Scientist: The target is an HPt domain-containing protein from Flavobacteriaceae, possibly just one domain of it: MLAILKRELPEEIAIYKEQMRRKDFVIAAQSVHKLKHKISILGLEKSYYIAEEYEDDLKNSNIDLQLSFEDILKLLNQFVIEI

The starting design is a 78-residue minibinder: MSAEEAYRYVVRIVEEEARRRGVSEEEVARETLRDIIERGAAGEPPSPLFEELGMSDETFAALTRLVARLAKERAASQ

Structure prediction before any mutation:
């Protein structure tokens, strides 16, 4: 499990960030869905609900939770670097 | 609880556990983080230490921050 997370998280985060840079919000919601699954594996309950709301928001071009979600991604990046 | 309060609490509990076990703080912190993943994947209850720490996103973040600090200190000490 850990090796899979270490390989896949950086790739999925990079894909999400590029989709957001292009303002492809519906596609970015798909990336958030995948990241939400990884957040769930880590047991991060509060972060999971933020990701769930953000995924739905993106389907309506609503980015109100972008900064909150990207703070979660910073934590995930630090985790995979250190563990 | 603030992120700094959570961090100070995690540091204290990890230090106490490391002293009790006669192992490094880094070993305790890394083990606790790995246990979150491994026990979760196996459907097992959380480690006793993670349960004591409160099983929150803030605790996870504090453990990650602590591992980062200790690894950096170890590298700097050569």
């Amino acid at each position: 499990m850990l090796a899979i997370l270490k390989r896949e998280l950086p790739e999925e985060i990079a894909i999400y960030k590029e989709q957001m840079r292009r303002k492809d919000f519906v596609i970015a919601a798909q990336s958030v869905h995948k990241l939400k699954h990884k957040i769930s594996i880590l047991g991060l309950e509060k972060s999971y609900y933020i990701a769930e709301e953000y995924e739905d928001d993106l389907k309506n071009s609503n980015i109100d939770l972008q900064l909150s979600f990207e703070d979660i991604l910073k934590l995930l990046n630090q985790f995979v670097i250190e563990i | 609880m603030s992120a700094e309060e959570a961090y100070r609490y995690v540091v204290r509990i990890v230090e106490e556990e490391a002293r009790r076990r006669g192992v490094s703080e880094e070993e305790v912190a890394r083990e606790t983080l790995r246990d979150i993943i491994e026990r979760g994947a196996a459907g097992e209850p959380p480690s006793p230490l993670f349960e004591e720490l409160g099983m929150s996103d803030e605790t996870f973040a504090a453990l990650t921050r602590l591992v980062a600090r200790l690894a950096k200190e170890r590298a700097a000490s050569q």

How does it sit?

Colleague: It binds through its second and fourth helices. Binder L33, I37, A41, F60, A61 and T64 cover a largely hydrophobic target surface formed by M1, L5, L42, L44, L75, Q78, F79 and I83. At one edge, binder D57 and E58 meet target residues 44 to 47. At the other, binder R30 and A68 meet target E82. All structures and outcomes here come from computation, with nothing measured in an assay.

Scientist: Does A to I at position 61 strengthen, weaken or preserve binding?

Colleague: It weakens it, by this estimate. Alanine on helix 4 already rests against target L75, and isoleucine finds no further partner. The extra bulk may be awkward there.

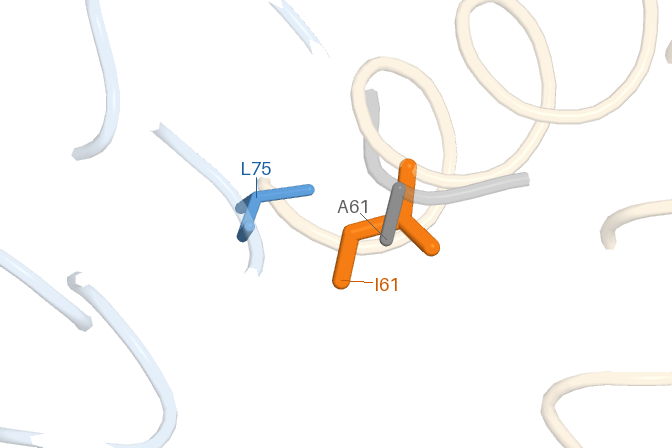
A to I at position 61 beside target L75, with the old side chain gray, the new one orange and target residues blue. Here and below, any dashes link polar atoms that lie close in one sampled model; some don't hold up in repeat predictions, and the text doesn't count them.

Scientist: Does A to L at position 61, with V to F at position 67, improve affinity?

Colleague: No, predicted affinity drops. Binder F67 lies against target E82 and I83, where valine only grazed E82. But L61 nearly loses target L75, and binder T64 loses target Q78. Crowding at 61 would fit both candidates, though either substitution could be responsible here.

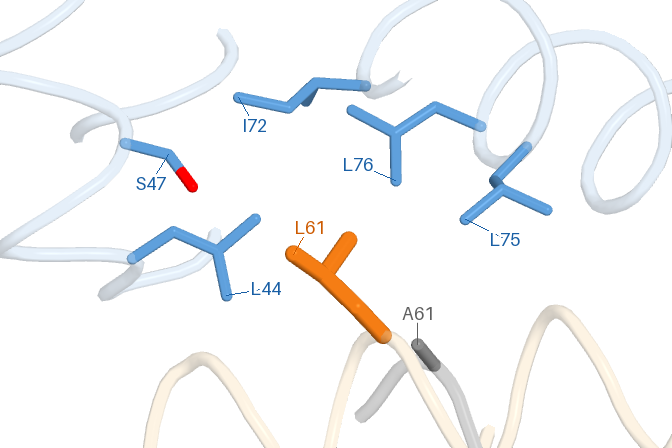
A to L at position 61, with target L44, S47, I72, L75 and L76.

Scientist: What would you expect from R to I at position 34?

Colleague: Probably stronger binding, so this becomes the current lead. The arginine on helix 2 only brushes target L2 and I83, while isoleucine settles against I83. A compact hydrocarbon presumably suits those nonpolar neighbors better than a long, charged side chain.

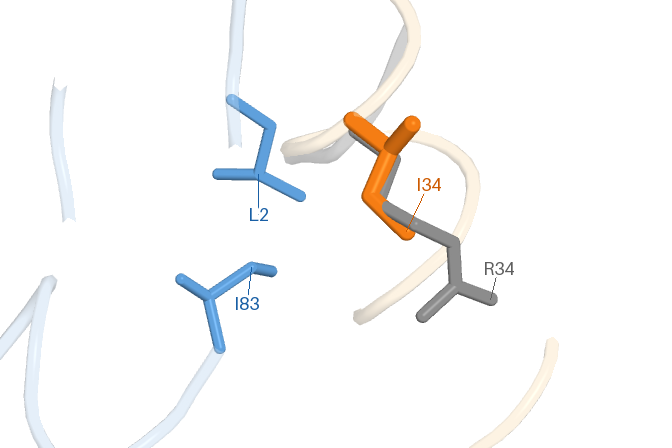
R to I at position 34, with target L2 and I83.

Scientist: Is D to E at position 57 predicted to improve on the current lead?

Colleague: No, it is a large step backward. Aspartate hydrogen-bonds to the backbone of target E45, K46 and S47, and to the S47 side chain. Glutamate keeps only the bonds to S47. The charge is unchanged, which suggests that side-chain length matters.

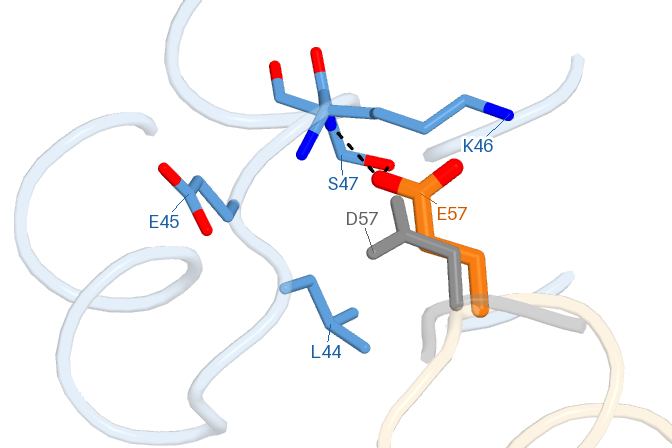
D to E at position 57, with target L44, E45, K46 and S47.

Scientist: What is your estimate for R to Q at position 30 together with L to Q at position 33?

Colleague: Binding is predicted to weaken sharply, and the binder can no longer be placed reliably. In the lead, R30 hydrogen-bonds to the backbone of target E82, and L33 covers target F79 and I83. Polar glutamine may suit that greasy patch poorly, but the two effects cannot be separated.

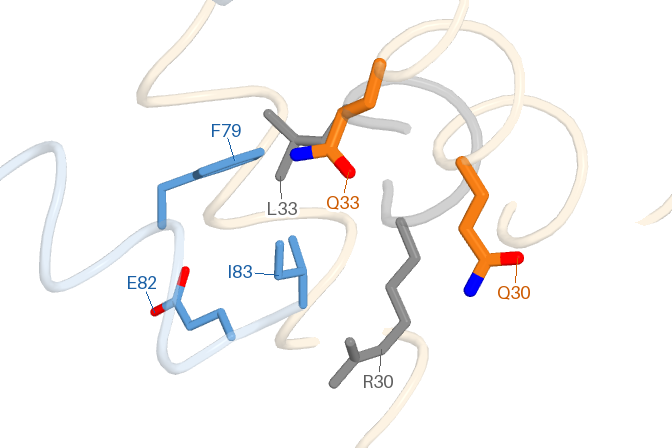
R to Q at position 30 and L to Q at position 33, with target F79, E82 and I83.

Scientist: Does affinity improve with F to K at position 60 and V to S at position 67?

Colleague: No, computed affinity falls steeply, again with no trustworthy pose. Binder F60 normally sits among target L42, L44, L75 and F79, and V67 leans on target E82. Burying a charge among those hydrophobic residues should be costly, although the serine may contribute too.

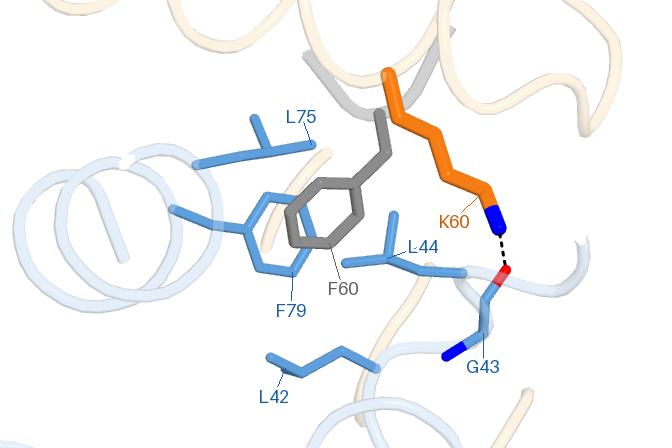
F to K at position 60, with target L42, G43, L44, L75 and F79.

Scientist: What should A to L at position 68 do?

Colleague: Probably weaken binding a great deal. Both side chains touch target E82, but with leucine, binder I37 on the other helix loses target L5. The larger residue may push the binder out of position.

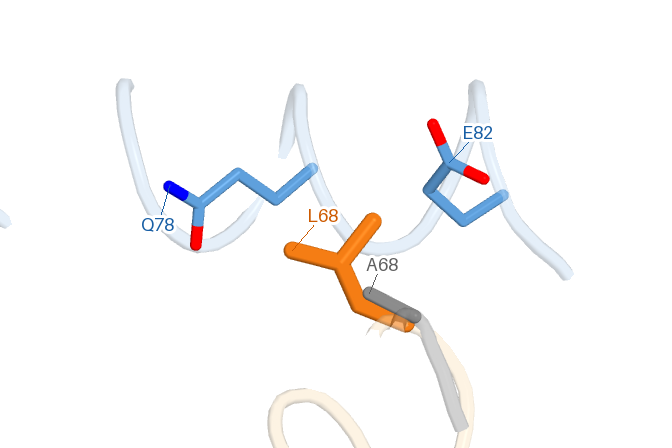
A to L at position 68, with target Q78 and E82.

Scientist: Is A to K at position 71 an improvement?

Colleague: Yes, a large predicted improvement, and it joins I34 in the current lead. Alanine scarcely reaches target E82. Lysine lies along it, forms a salt bridge with it, and hydrogen-bonds to the backbone of target I81 and E82. Binder R30 also gains a bond to the backbone of target I83. A long, positive side chain seems well matched to this acidic end of the target.

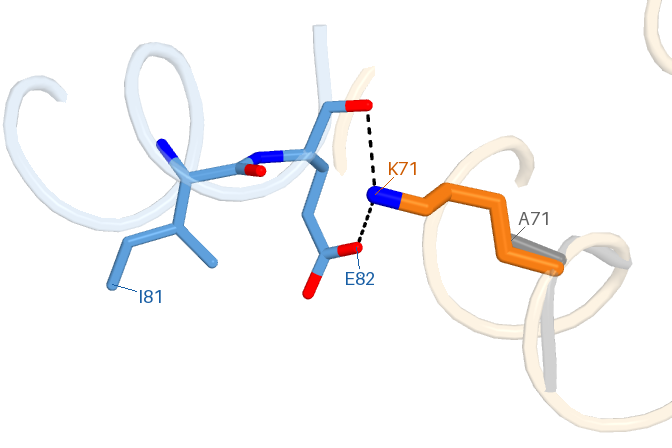
A to K at position 71, with target I81 and E82.

Scientist: Does V to A at position 67 strengthen, weaken or preserve binding?

Colleague: It weakens it greatly, by this estimate. Alanine still touches target E82, but binder K71 no longer lies snugly against that residue. Valine may support the lysine in this design, though that is a small visible change for such a loss.

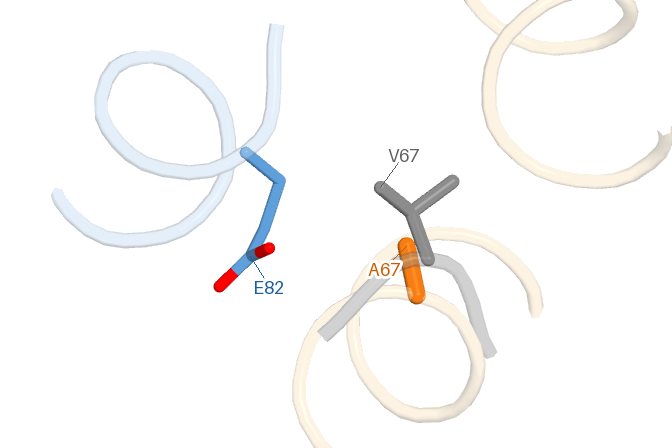
V to A at position 67, with target E82.

Scientist: Does S to A at position 77 raise affinity?

Colleague: No, predicted affinity is about steady, and the lead keeps serine. Neither residue makes lasting contact with the target from this far end of helix 4.

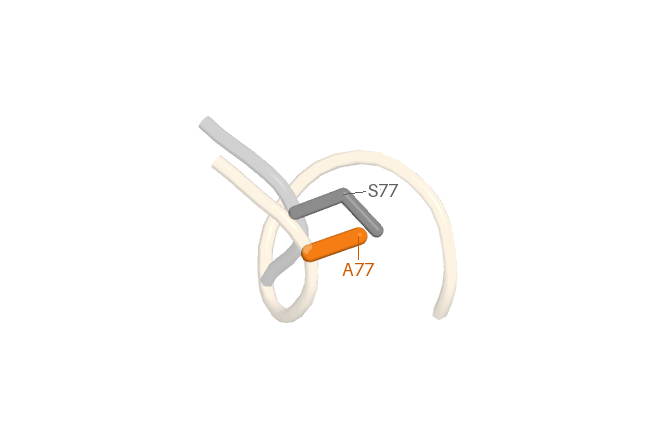
S to A at position 77, with no target residue near enough to draw.

Scientist: What do you expect from R to Q at position 30 with I to M at position 37?

Colleague: Probably weaker binding. Glutamine gives up arginine's bonds to the backbone of target E82 and I83. Methionine keeps target L5 and L42 and gains L2, but loses M1 and F79. Binder K71 also loses its bond to target I81 and its close fit against E82. Either substitution could account for the drop.

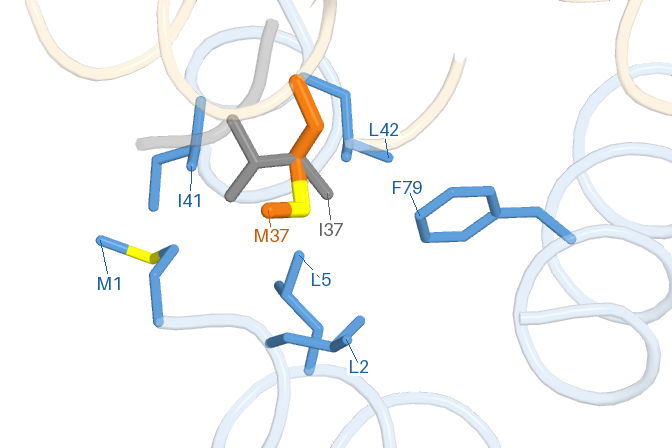
I to M at position 37, with target M1, L2, L5, I41, L42 and F79.

Scientist: Would D to I at position 57 beat the current lead?

Colleague: No, the prediction is a step backward. Isoleucine touches target L44, I72 and L75 but cannot make aspartate's hydrogen bonds. The salt bridge from binder E58 to target K46 goes, as do binder F60's contact with L75 and K71's bond to I81. The new packing, including binder T64 against target E82, apparently fails to compensate.

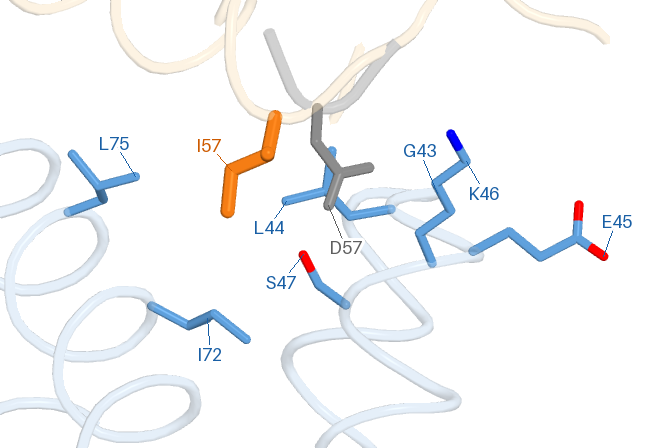
D to I at position 57, with target residues 43 to 47, I72 and L75.

Scientist: What is your estimate for E to W at position 38?

Colleague: Weaker binding is predicted. The glutamate on helix 2 has no stable target partner, and tryptophan merely skims target M1, while binder I37 loses target L5. The ring seems to disturb its neighbor without finding a pocket.

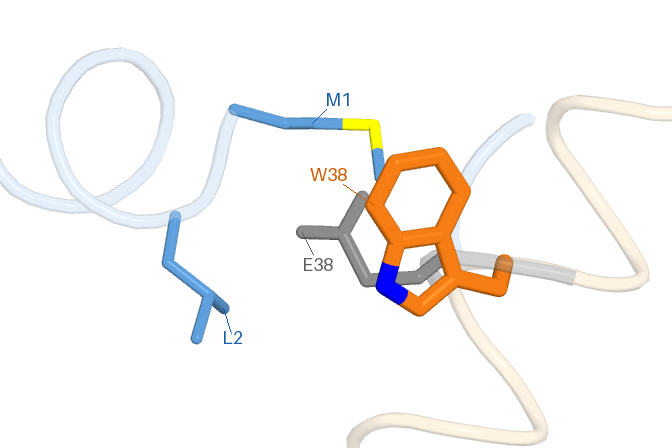
E to W at position 38, with target M1 and L2.

Scientist: Now that the lead carries K71, does D to E at position 57 improve affinity?

Colleague: No, predicted affinity again drops sharply. This time glutamate keeps the hydrogen bonds to target E45, K46 and S47, so the contacts do not explain the loss, and broken bonds cannot be the whole story for the earlier candidate. The longer side chain may fit only with strain.

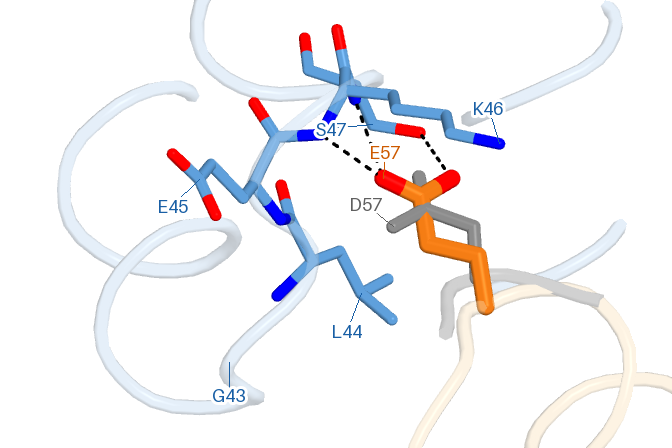
D to E at position 57, with target G43, L44, E45, K46 and S47.

Scientist: What would F to L at position 60 do?

Colleague: Probably weaken binding severely. Leucine keeps target L44, L75 and F79 but misses L42. Binder T64 picks up target E82, while K71 loses its packing there and its bond to I81. Hydrophobic character alone appears insufficient.

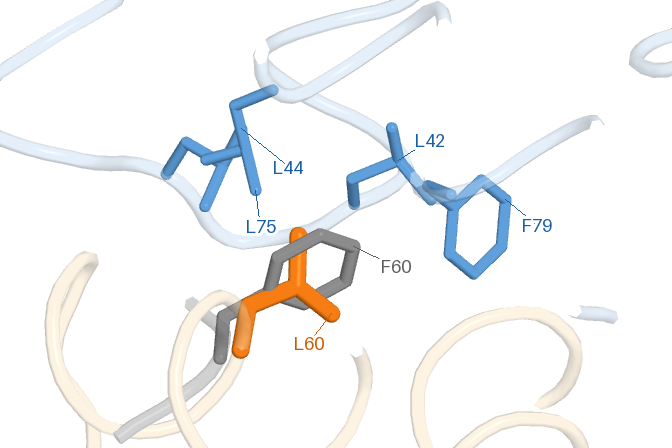
F to L at position 60, with target L42, L44, L75 and F79.

Scientist: Is F to M at position 60 an improvement on the lead?

Colleague: No, it is a large predicted setback. Methionine holds target L44 and F79 but loses both L42 and L75. Like leucine, it seems unable to fill the space that the broad aromatic ring spans.

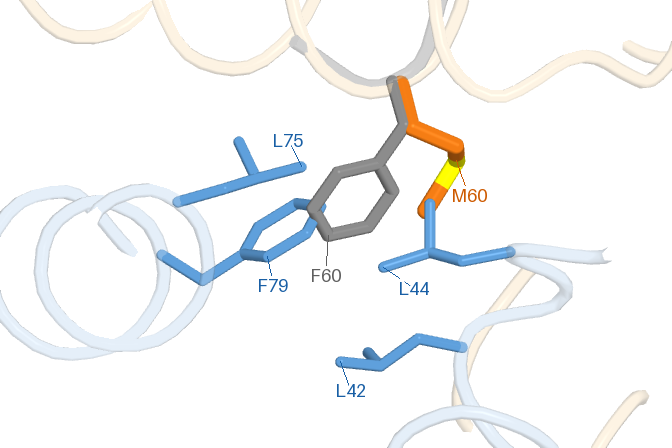
F to M at position 60, with target L42, L44, L75 and F79.

Scientist: How does L to V at position 33 affect binding?

Colleague: It roughly preserves it, by this estimate, and the lead keeps leucine. Valine still covers target F79 and I83. Binder V67 gains I83 while T64 loses F79, so the small shifts may cancel.

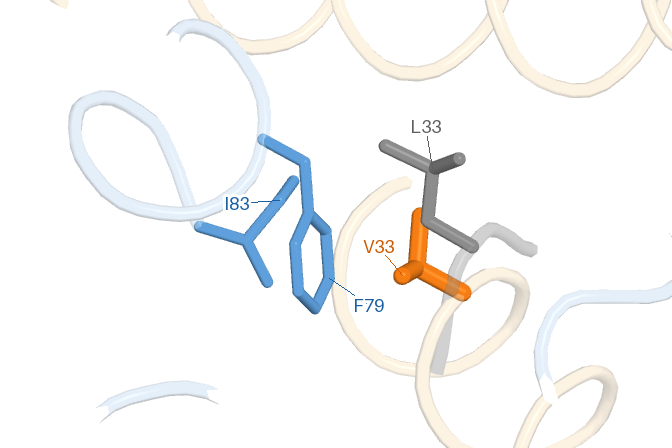
L to V at position 33, with target F79 and I83.

Scientist: Does I to A at position 37, with T to V at position 64, improve affinity?

Colleague: Yes, predicted affinity improves, and both enter the current lead. Isoleucine sat against target M1, L5, L42 and F79, whereas alanine only grazes that area. Valine keeps threonine's partners, target L75, Q78 and F79, with a methyl replacing the hydroxyl. That may suit the mostly nonpolar surface, or alanine may let the helices settle; neither is tested alone. The gain comes despite binder R30 losing its bond to target I83, and K71 losing its backbone bond and packing with E82.

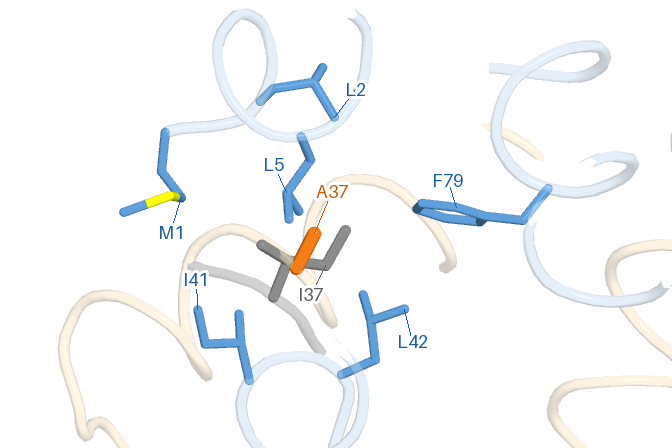
I to A at position 37, with target M1, L2, L5, I41, L42 and F79.

Scientist: On this lead, what do you expect from V to A at position 67?

Colleague: Probably little change, so valine stays. Alanine still touches target E82, although binder R30 and L33 slip off target I83 and F60 loses L42. The earlier penalty is absent, perhaps because K71 no longer has close packing on E82 to lose. The effect evidently depends on the surrounding design.

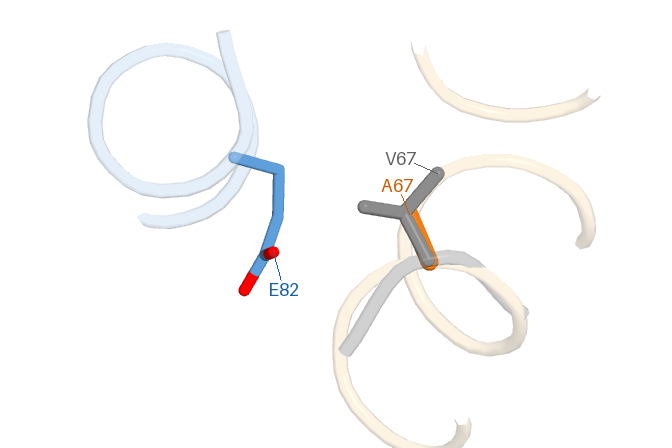
V to A at position 67, with target E82.

Scientist: Which design is best overall?

Colleague: The one with R to I at position 34, I to A at position 37, T to V at position 64 and A to K at position 71: MSAEEAYRYVVRIVEEEARRRGVSEEEVARETLIDIAERGAAGEPPSPLFEELGMSDETFAALVRLVARLKKERAASQ

It is predicted to bind far better than the start, with a confidently modelled interface. Binder I34 now rests against both target L2 and I83, and binder I36 against target L42.

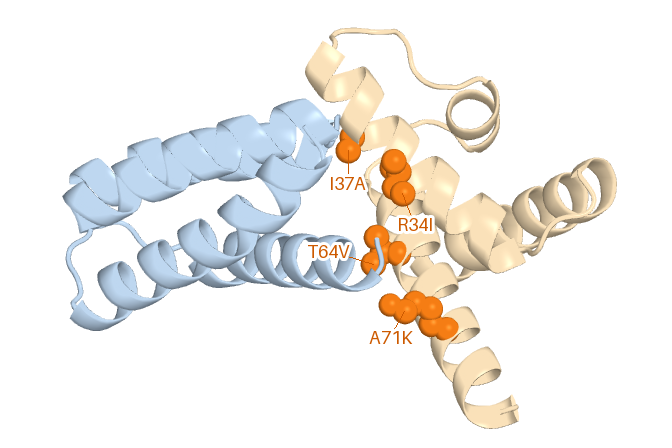
The whole final complex, with the target pale blue, the binder pale orange and side chains that differ from the start as orange spheres.

Scientist: So what does this target want from a binder?

Colleague: The predictions favor a hydrophobic center with a polar anchor on each side. In the center, binder F60 spans target L42, L44, L75 and F79, supported by leucine or valine at 33 and isoleucine at 34. Alanine at 37 and valine at 64 are favored as a pair. One anchor is the short carboxylate of binder D57 against target E45 to S47, with E58 beside target K46. The other is binder K71 pairing with target E82, with R30 on the nearby backbone.

They disfavor extra bulk at binder positions 38, 61 and 68, a longer or nonpolar residue at 57, and smaller hydrophobic residues at 60. Both paired substitutions that put polar residues into the center also fare badly in the models. Valine is the safer choice at 67, since alanine is tolerated in only one of the two settings.